# Substitutions in an antibody Fv against ribosomal protein uS9

The target is small ribosomal subunit protein uS9 from Streptococcus pyogenes.

Target sequence: MAQAQYAGTGRRKNAVARVRLVPGTGKITVNKKDVEEYIPHADLRLIINQPFAVTSTEGSYDVFVNVVGGGYGGQSGAIRHGIARALLQVDPDFRDSLKRAGLLTRDARMVERKKPGLKKARKASQFSKR

Starting Fv, with heavy chain (HC) and light chain (LC) each numbered sequentially: VH: EVQLVQSGAEVKKPGASVKVSCKASGYTSLTFTIHWVRQAPGQGLEWIGGIVPYYGFTFYRRKFQGRVTMTADTSTSTVYMELSSLRSEDTAVYYCARARPGNRSLDYWGQGTLVTVSS VL: DVQVTQSPSSLSASVGDRVTITCRSSESIKSPRGSYLLSWYLHKPGKAPQLLIYEASTRASGVPDRFSGSGSGTDFTLTISSLQPEDFATYYCQQAKRHSSTFGQGTKVEIK

Folding the sequences together gives this model.
Amino acid sequence: MAQAQYAGTGRRKNAVARVRLVPGTGKITVNKKDVEEYIPHADLRLIINQPFAVTSTEGSYDVFVNVVGGGYGGQSGAIRHGIARALLQVDPDFRDSLKRAGLLTRDARMVERKKPGLKKARKASQFSKR
Amino acid sequence: EVQLVQSGAEVKKPGASVKVSCKASGYTSLTFTIHWVRQAPGQGLEWIGGIVPYYGFTFYRRKFQGRVTMTADTSTSTVYMELSSLRSEDTAVYYCARARPGNRSLDYWGQGTLVTVSS
Amino acid sequence: DVQVTQSPSSLSASVGDRVTITCRSSESIKSPRGSYLLSWYLHKPGKAPQLLIYEASTRASGVPDRFSGSGSGTDFTLTISSLQPEDFATYYCQQAKRHSSTFGQGTKVEIK
């Protein structure tokens, strides 16, 4: 029986990543190299893995990436975005977690990183500093 | 060996808040989800929510939404659960536990923290 | 949310008895890989819960082989083939298909 594959394309700055997920053990291959060889920076590899953490699917899929353009930072963001979009094909119920984490847009930086006393001041609190 | 060590017992009045800590020692990745589970006297285990410390990503049971806040201090490998507007029914032993990736089974548990809410 | 229901709520047994506890989920808890996201825990007063079985049938490290799990779909079973003195405890099943985990109400196994 053919093994299921789930695809997604991600973008960040000038980087474009074509991502495929297959059921597996969590191995990540980028442009035919192991991810630790291709992206030697540990913090960028954690960026790549964020979609799996927020969907609780670490270790469930092997990842194959063709990525072009940009530097390591842009490529890591593009890969993360592509993985998040591929995970929607795996299970549409992942949408809430991926969206709340900001992983379904090209720029996945989230306001959750603001100071603890600044709850999402985009709402009604008139005397909040923001 | 992985250990989760929690802060000590607390006695609180209704309407107050409590903040329970859970420090990971031994090898534990900050990308593993830490769950909070409680047991009130005479009751079963009740899931409260969880946090992925490295990403600061939280998810709460709807029942606790608006009263619970989970945070992490990655420099000390410690997570916190704060429960506000305490009621007598919040009296329970509160556990933190680490989830295995993929299957989300809870393989390591803290020793528990008794929180007593009384007038 | 996915609900899980245990049966029985309690039972009395003697050392050496075979004990069976069931757990039913309100919907399938099958993962994308085809495994069932159902775990079993042992809990004694004054101690933290202990993982016994994960993915319906896999024993956690260090768990004696008298503990076994089985089941599929929505129906799951924990079996203790020959009850030992240290096995008198409360047992919980837990589904983990979603971020939100749901525990069964527990089954207390008491000495006869």

All structures and binding effects here are computed, and none has been tested by experiment.

## HC tyrosine 55 to aspartate

What is the verdict on this substitution? It is predicted to be highly detrimental, so the starting design remains the reference, the best design so far.

In CDR-H2, HC Tyr55 rests against target Leu46, Gln50 and Ala53 and hydrogen-bonds to the Leu46 backbone. Aspartate yields no reliable pose, probably because a short, charged side chain cannot cover this helical surface.

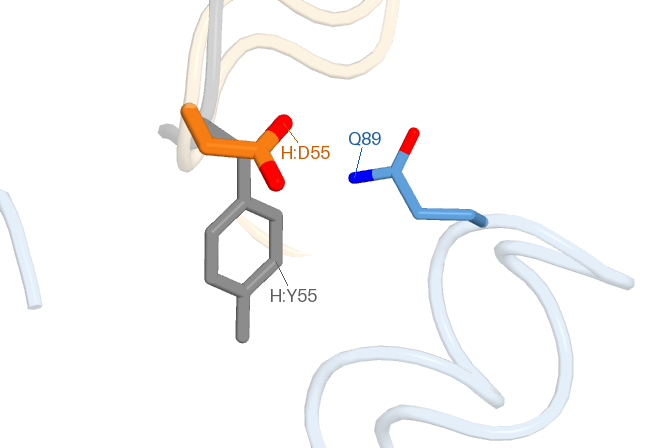
HC tyrosine 55 to aspartate near target Gln89, with the old binder overlaid on the new pose, the old side chain gray, the new orange and the target blue. Throughout, dashed lines are the polar contacts of just the one model drawn; the discussion ignores those that don't recur across predictions.

## HC glycine 102 to isoleucine and LC histidine 99 to isoleucine

Is binding weaker or stronger with this pair? Far weaker, by prediction.

In the reference, HC Gly102 makes a backbone hydrogen bond with target Glu58, while LC His99 bonds to target Ser56 and the Val54 backbone. The candidate cannot be placed confidently. Isoleucine lacks histidine's polar atoms, but either substitution could be responsible.

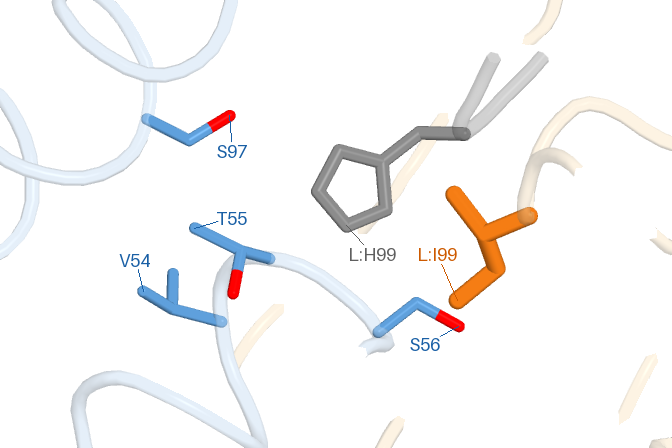
LC histidine 99 to isoleucine beside target Val54, Thr55, Ser56 and Ser97.

## HC phenylalanine 57 to valine

How does valine here affect affinity? It has no discernible predicted effect.

HC Phe57 touches target Val54, Ser97, Arg100 and Ala101, whereas valine reaches only Val54. The binder shifts, losing the salt bridge from LC Arg98 to target Asp93 but gaining hydrogen bonds to target Ser128 and Arg130, which may compensate.

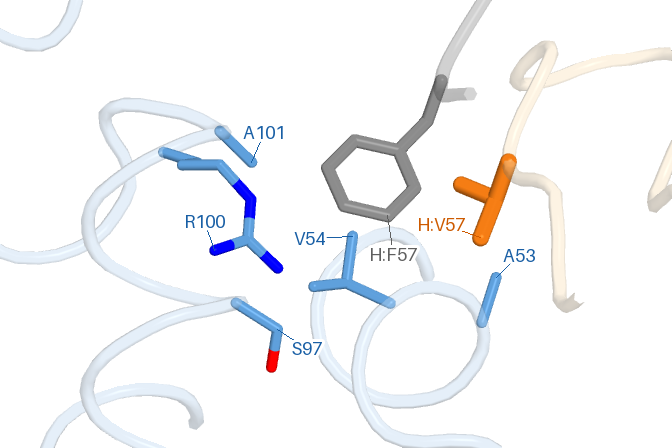
HC phenylalanine 57 to valine among target Val54, Ser97, Arg100 and Ala101.

## HC tyrosine 54 to isoleucine

Which way does affinity move with isoleucine here? Slightly downward, in the model.

Both side chains lie against target Leu46, and HC Ile54 adds a backbone hydrogen bond to target Arg113. These contacts do not explain the small decline.

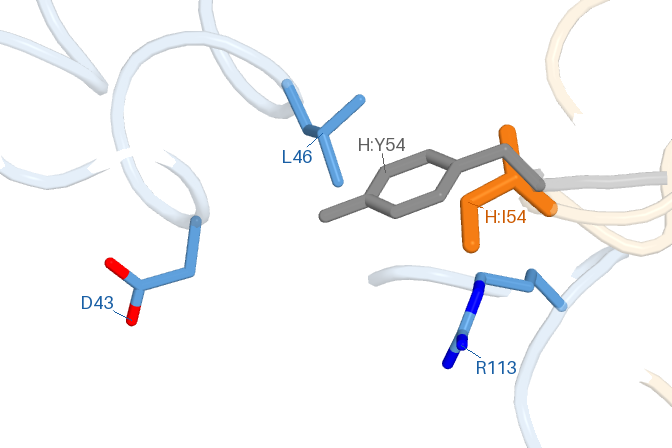
HC tyrosine 54 to isoleucine with target Asp43, Leu46 and Arg113.

## HC threonine 58 to proline

Is this candidate worth synthesizing for tighter binding? Probably not, as predicted binding looks unchanged.

HC Thr58 hydrogen-bonds to target Arg100 through its backbone, and proline preserves that bond, which may explain the tolerance. The pose shifts, adding some packing elsewhere and losing the salt bridge to target Asp93.

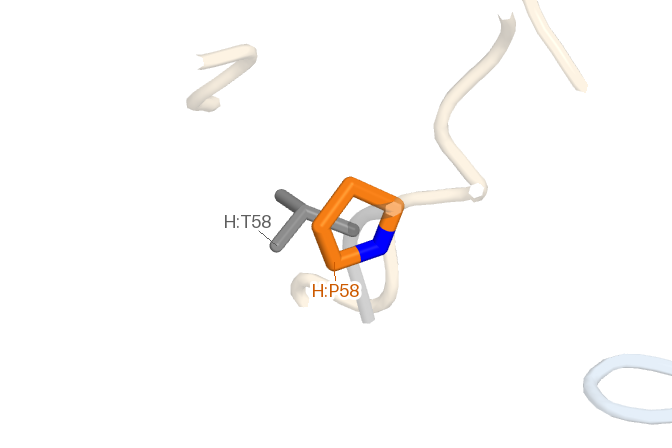
HC threonine 58 to proline, with no target residue near enough to draw.

## HC tyrosine 55 to phenylalanine

Does this candidate bind worse than the reference? No, they are predicted to be comparable.

Phenylalanine loses the hydrogen bond and packing with target Leu46 but still covers Gln50 and Ala53. The ring seems to matter more than the hydroxyl, although new HC contacts with target Pro116 may offset a loss.

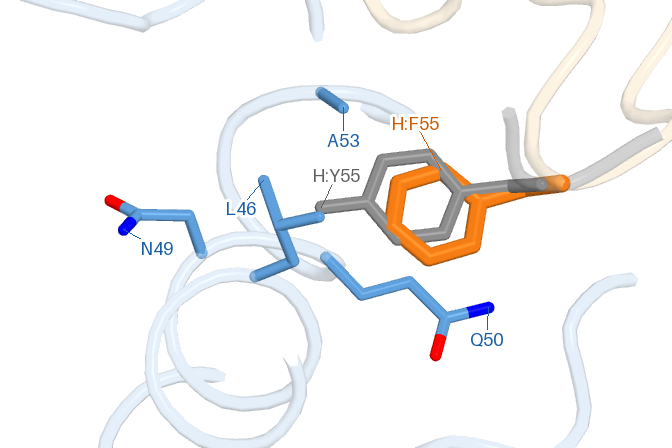
HC tyrosine 55 to phenylalanine beside target Leu46, Asn49, Gln50 and Ala53.

## HC threonine 31 to asparagine and HC phenylalanine 59 to aspartate

What is the verdict on this pair? Slightly detrimental, by prediction.

HC position 31 only grazes the target either way. HC Asp59 gains a salt bridge with target Arg100 but sits near the like charge of target Asp96. The shifted pose also loses CDR-H3 hydrogen bonds to target Ser56 and Glu58, and these costs may outweigh the bridge.

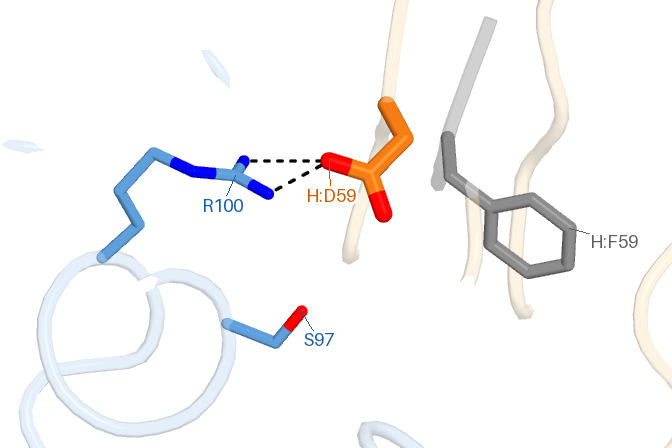
HC phenylalanine 59 to aspartate with target Ser97 and Arg100.

## HC threonine 58 to glutamine and LC histidine 99 to leucine

Is this binder weaker or stronger? Neither, according to the prediction.

HC Gln58 trades the bond to target Arg100 for one to Ser128. LC Leu99 gives up the bonds to target Val54 and Ser56 and leans on Ser97. The binder moves, and new packing near the target's C terminus may balance the losses.

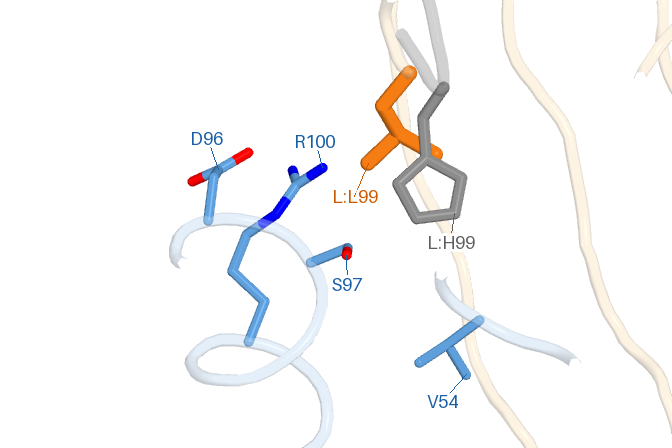
LC histidine 99 to leucine near target Val54, Asp96, Ser97 and Arg100, with the old binder overlaid on the new pose.

## HC tyrosine 55 to phenylalanine and LC arginine 33 to glycine

What do these substitutions do to affinity? Predicted affinity decreases.

HC Phe55 lies against target Ile47, Gln50 and Ala53 without tyrosine's hydrogen bond. LC Gly33 loses arginine's packing against target Ser60. Since phenylalanine alone is neutral, the glycine is the likelier cause, by itself or in combination.

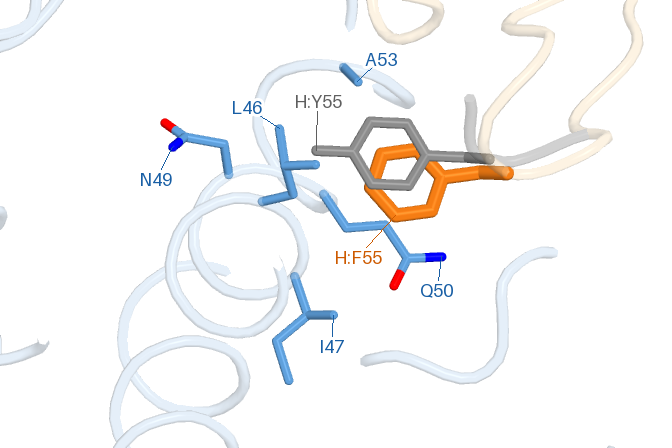
HC tyrosine 55 to phenylalanine with target Leu46, Ile47, Gln50 and Ala53.

## HC tyrosine 55 to threonine

In which direction does threonine move affinity? Steeply downward, in the prediction.

No trustworthy pose emerges. Threonine has a hydroxyl, but it is probably too short to replace a ring spanning target Leu46, Gln50 and Ala53.

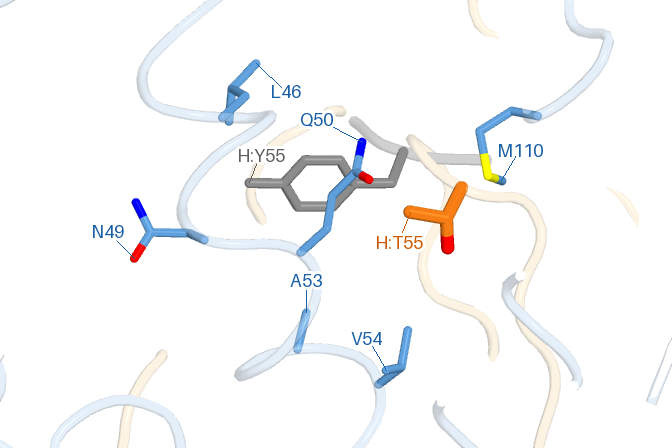
HC tyrosine 55 to threonine near target Leu46, Gln50, Ala53 and Val54.

## HC tyrosine 55 to glutamine

Is the glutamine candidate worth making for tighter binding? No, it is expected to bind far worse.

Its placement is also uncertain. Glutamine is longer than threonine and can hydrogen-bond, which suggests that what target Gln50 and Ala53 need is the broad aromatic face.

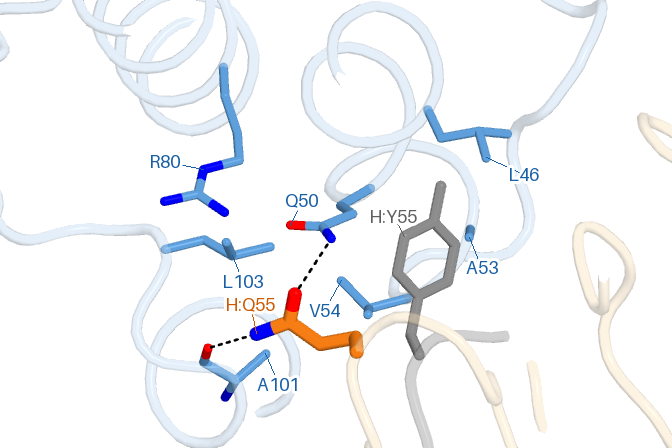
HC tyrosine 55 to glutamine near target Leu46, Gln50, Ala53 and Val54.

## LC proline 32 to valine and LC arginine 98 to glycine

Is this candidate a worse binder than the reference? No, their computed binding is similar.

LC Val32 keeps proline's contact with target Tyr61 and adds Pro23, while LC Gly98 gives up the salt bridge with target Asp93. The bridge may be dispensable, or new contacts in the shifted pose may mask its loss.

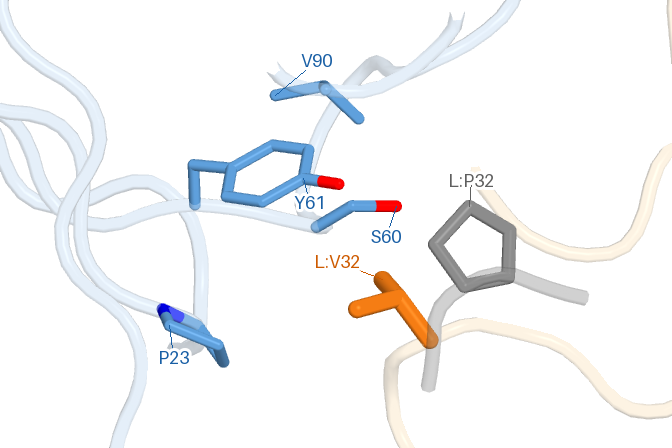
LC proline 32 to valine with target Pro23, Ser60, Tyr61 and Val90.

## HC tyrosine 55 to isoleucine and HC phenylalanine 57 to tyrosine

What is the verdict on changing both rings? It is predicted to be strongly detrimental.

The original rings cover target residues including Gln50, Ala53, Val54 and Arg100, and the candidate has no dependable pose. Losing the ring at HC position 55 fits the earlier declines, but HC Tyr57 is not tested alone.

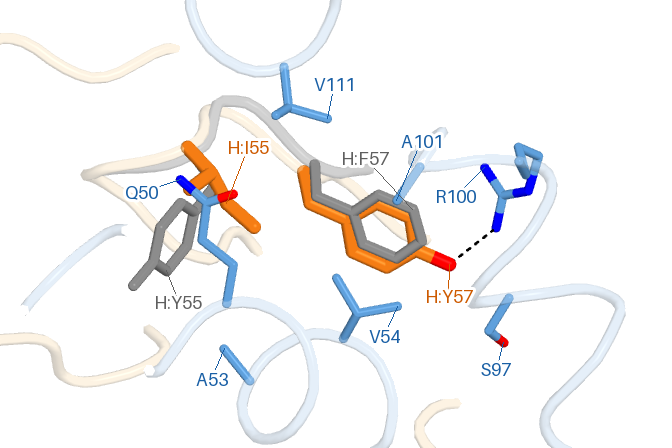
HC tyrosine 55 to isoleucine and phenylalanine 57 to tyrosine near target Gln50, Ala53, Val54 and Arg100.

## HC arginine 104 to histidine

Is binding weaker or stronger with histidine here? Stronger, by prediction, and this candidate replaces the starting design as the reference.

HC Arg104 touches target Ser56 and hydrogen-bonds to its backbone. Histidine keeps the packing and bonds to the serine side chain, so a compact polar ring may suit this loop better. As the pose shifts, HC Gly102 bonds to the side chain of target Glu58 instead of its backbone, and HC Tyr55 loses its packing with target Leu46.

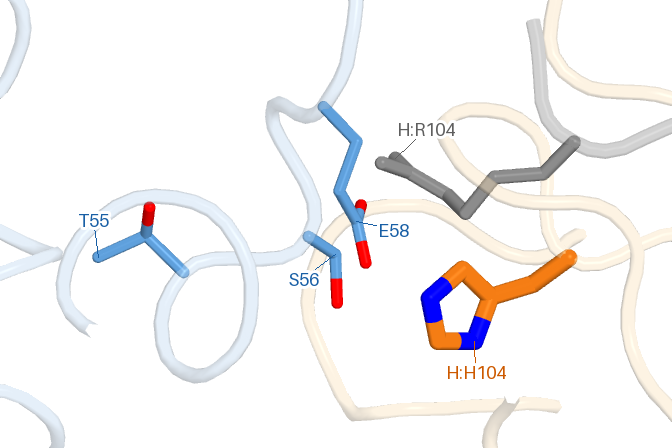
HC arginine 104 to histidine beside target Thr55, Ser56 and Glu58.

## LC histidine 99 to asparagine

How does asparagine here affect affinity? The model shows no discernible change, so histidine stays.

Asparagine retains the hydrogen bonds to target Ser56 and the Val54 backbone and adds one to Ser97, but loses histidine's packing. Its amide appears to be an adequate stand-in for the ring nitrogens.

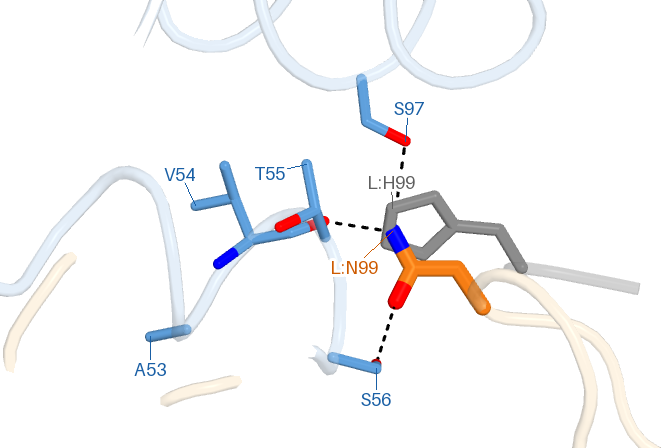
LC histidine 99 to asparagine with target Val54, Ser56 and Ser97.

## HC tyrosine 54 to valine

Which way does this substitution move affinity? Slightly downward, as computed.

HC Tyr54 rests on target Leu46, which valine scarcely reaches. The shifted pose also loses contacts with target Ser56 and Glu58. With isoleucine also slightly worse, this position seems to prefer tyrosine to a branched aliphatic side chain.

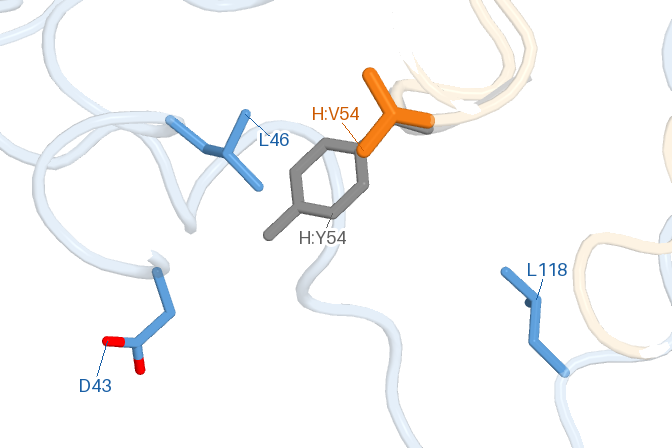
HC tyrosine 54 to valine with target Asp43, Leu46 and Leu118.

## LC arginine 33 to threonine

Is this candidate worth synthesizing to tighten binding? No, it is predicted to bind slightly worse.

In the reference, LC Arg33 touches target Gly59 and Ser60 and hydrogen-bonds to the Gly59 backbone. Threonine keeps only the Ser60 contact, and LC Pro32 parts from target Tyr61. Arginine's reach probably helps, consistent with the earlier glycine result.

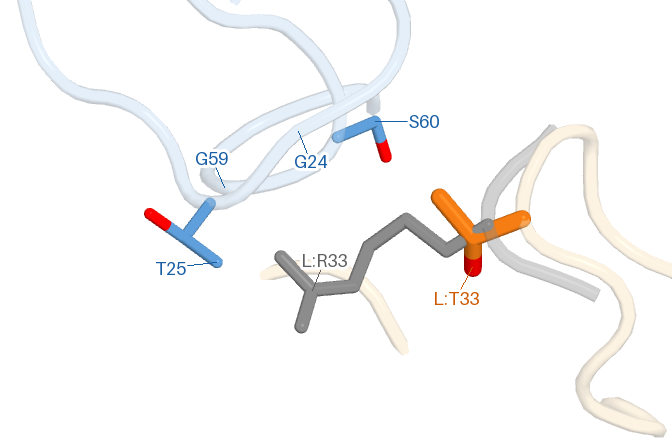
LC arginine 33 to threonine near target Gly24, Thr25, Gly59 and Ser60.

## HC alanine 99 to leucine and HC glycine 102 to valine

Does this candidate bind worse than the reference? No, it is predicted to bind better and becomes the reference.

HC position 99 has no persistent target contact either way. HC Val102 loses glycine's bond to target Glu58 and only brushes that loop. However, HC Tyr55 regains its packing with target Leu46, and HC His104 adds a bond to the target Ser56 backbone. The pair may reshape CDR-H3, though neither substitution can be credited alone.

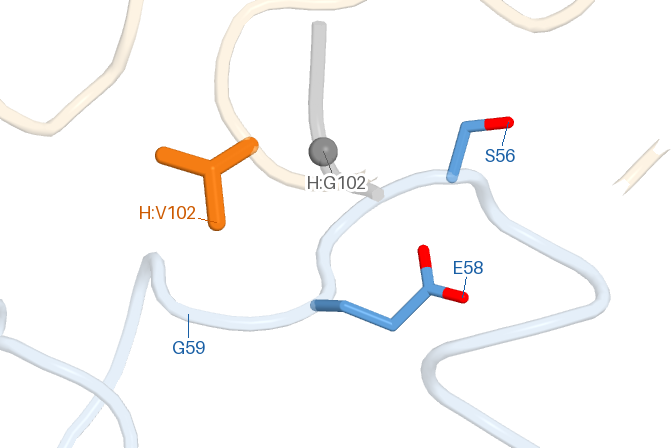
HC glycine 102 to valine beside target Ser56, Glu58 and Gly59.

## HC glycine 56 to arginine

What is the verdict on arginine here? It is predicted to be slightly beneficial and is kept.

HC Gly56 only grazes target Arg113, and arginine makes no lasting target contact, so the contacts leave the gain unexplained.

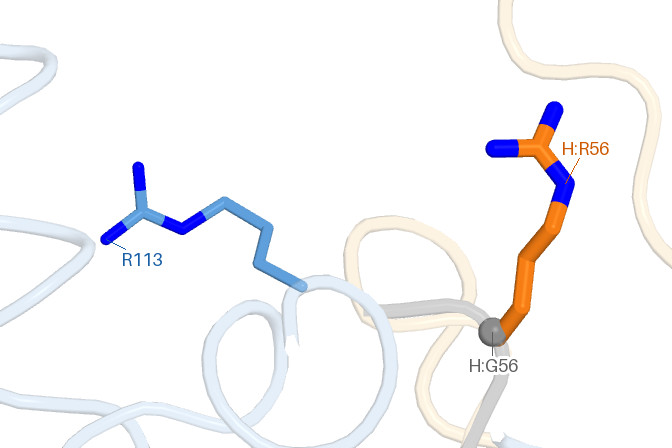
HC glycine 56 to arginine near target Arg113.

## What this target wants from a binder

The best design carries four HC substitutions: glycine 56 to arginine, alanine 99 to leucine, glycine 102 to valine and arginine 104 to histidine. It is predicted to bind far better than the start, with a confidently modeled interface.

Final sequence: VH: EVQLVQSGAEVKKPGASVKVSCKASGYTSLTFTIHWVRQAPGQGLEWIGGIVPYYRFTFYRRKFQGRVTMTADTSTSTVYMELSSLRSEDTAVYYCARLRPVNHSLDYWGQGTLVTVSS VL: DVQVTQSPSSLSASVGDRVTITCRSSESIKSPRGSYLLSWYLHKPGKAPQLLIYEASTRASGVPDRFSGSGSGTDFTLTISSLQPEDFATYYCQQAKRHSSTFGQGTKVEIK

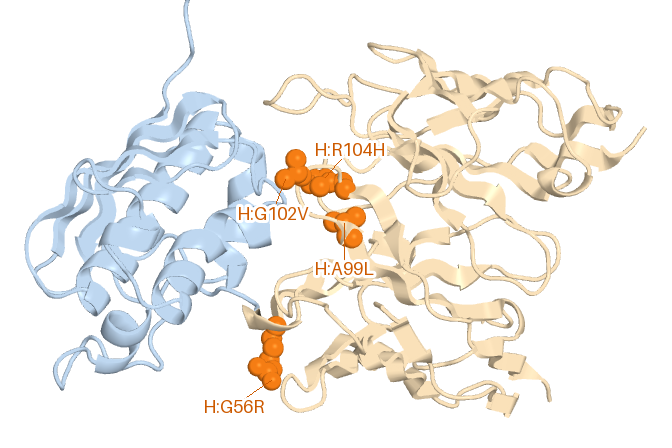
The final complex, with the target pale blue, the binder pale orange and the substituted side chains as orange spheres.

The predictions favor an aromatic ring at HC position 55, against the target helix bearing Leu46, Gln50 and Ala53, and mildly prefer tyrosine at HC position 54. HC Phe57 and the HC Thr58 backbone extend this patch to target Arg100, though both positions tolerate the single substitutions tried.

Along target Val54 to Ser60, the predictions favor hydrogen-bonding side chains: histidine at HC position 104, histidine or asparagine at LC position 99, and the long LC Arg33. LC Pro32 against target Tyr61 and the bridge from LC Arg98 to target Asp93 appear more replaceable. The pair HC Leu99 and Val102, and more modestly HC Arg56, improve predicted binding with little direct contact.

The predictions argue most strongly against non-aromatic residues at HC position 55 and against pairing isoleucines at HC position 102 and LC position 99. They also disfavor shortening LC Arg33.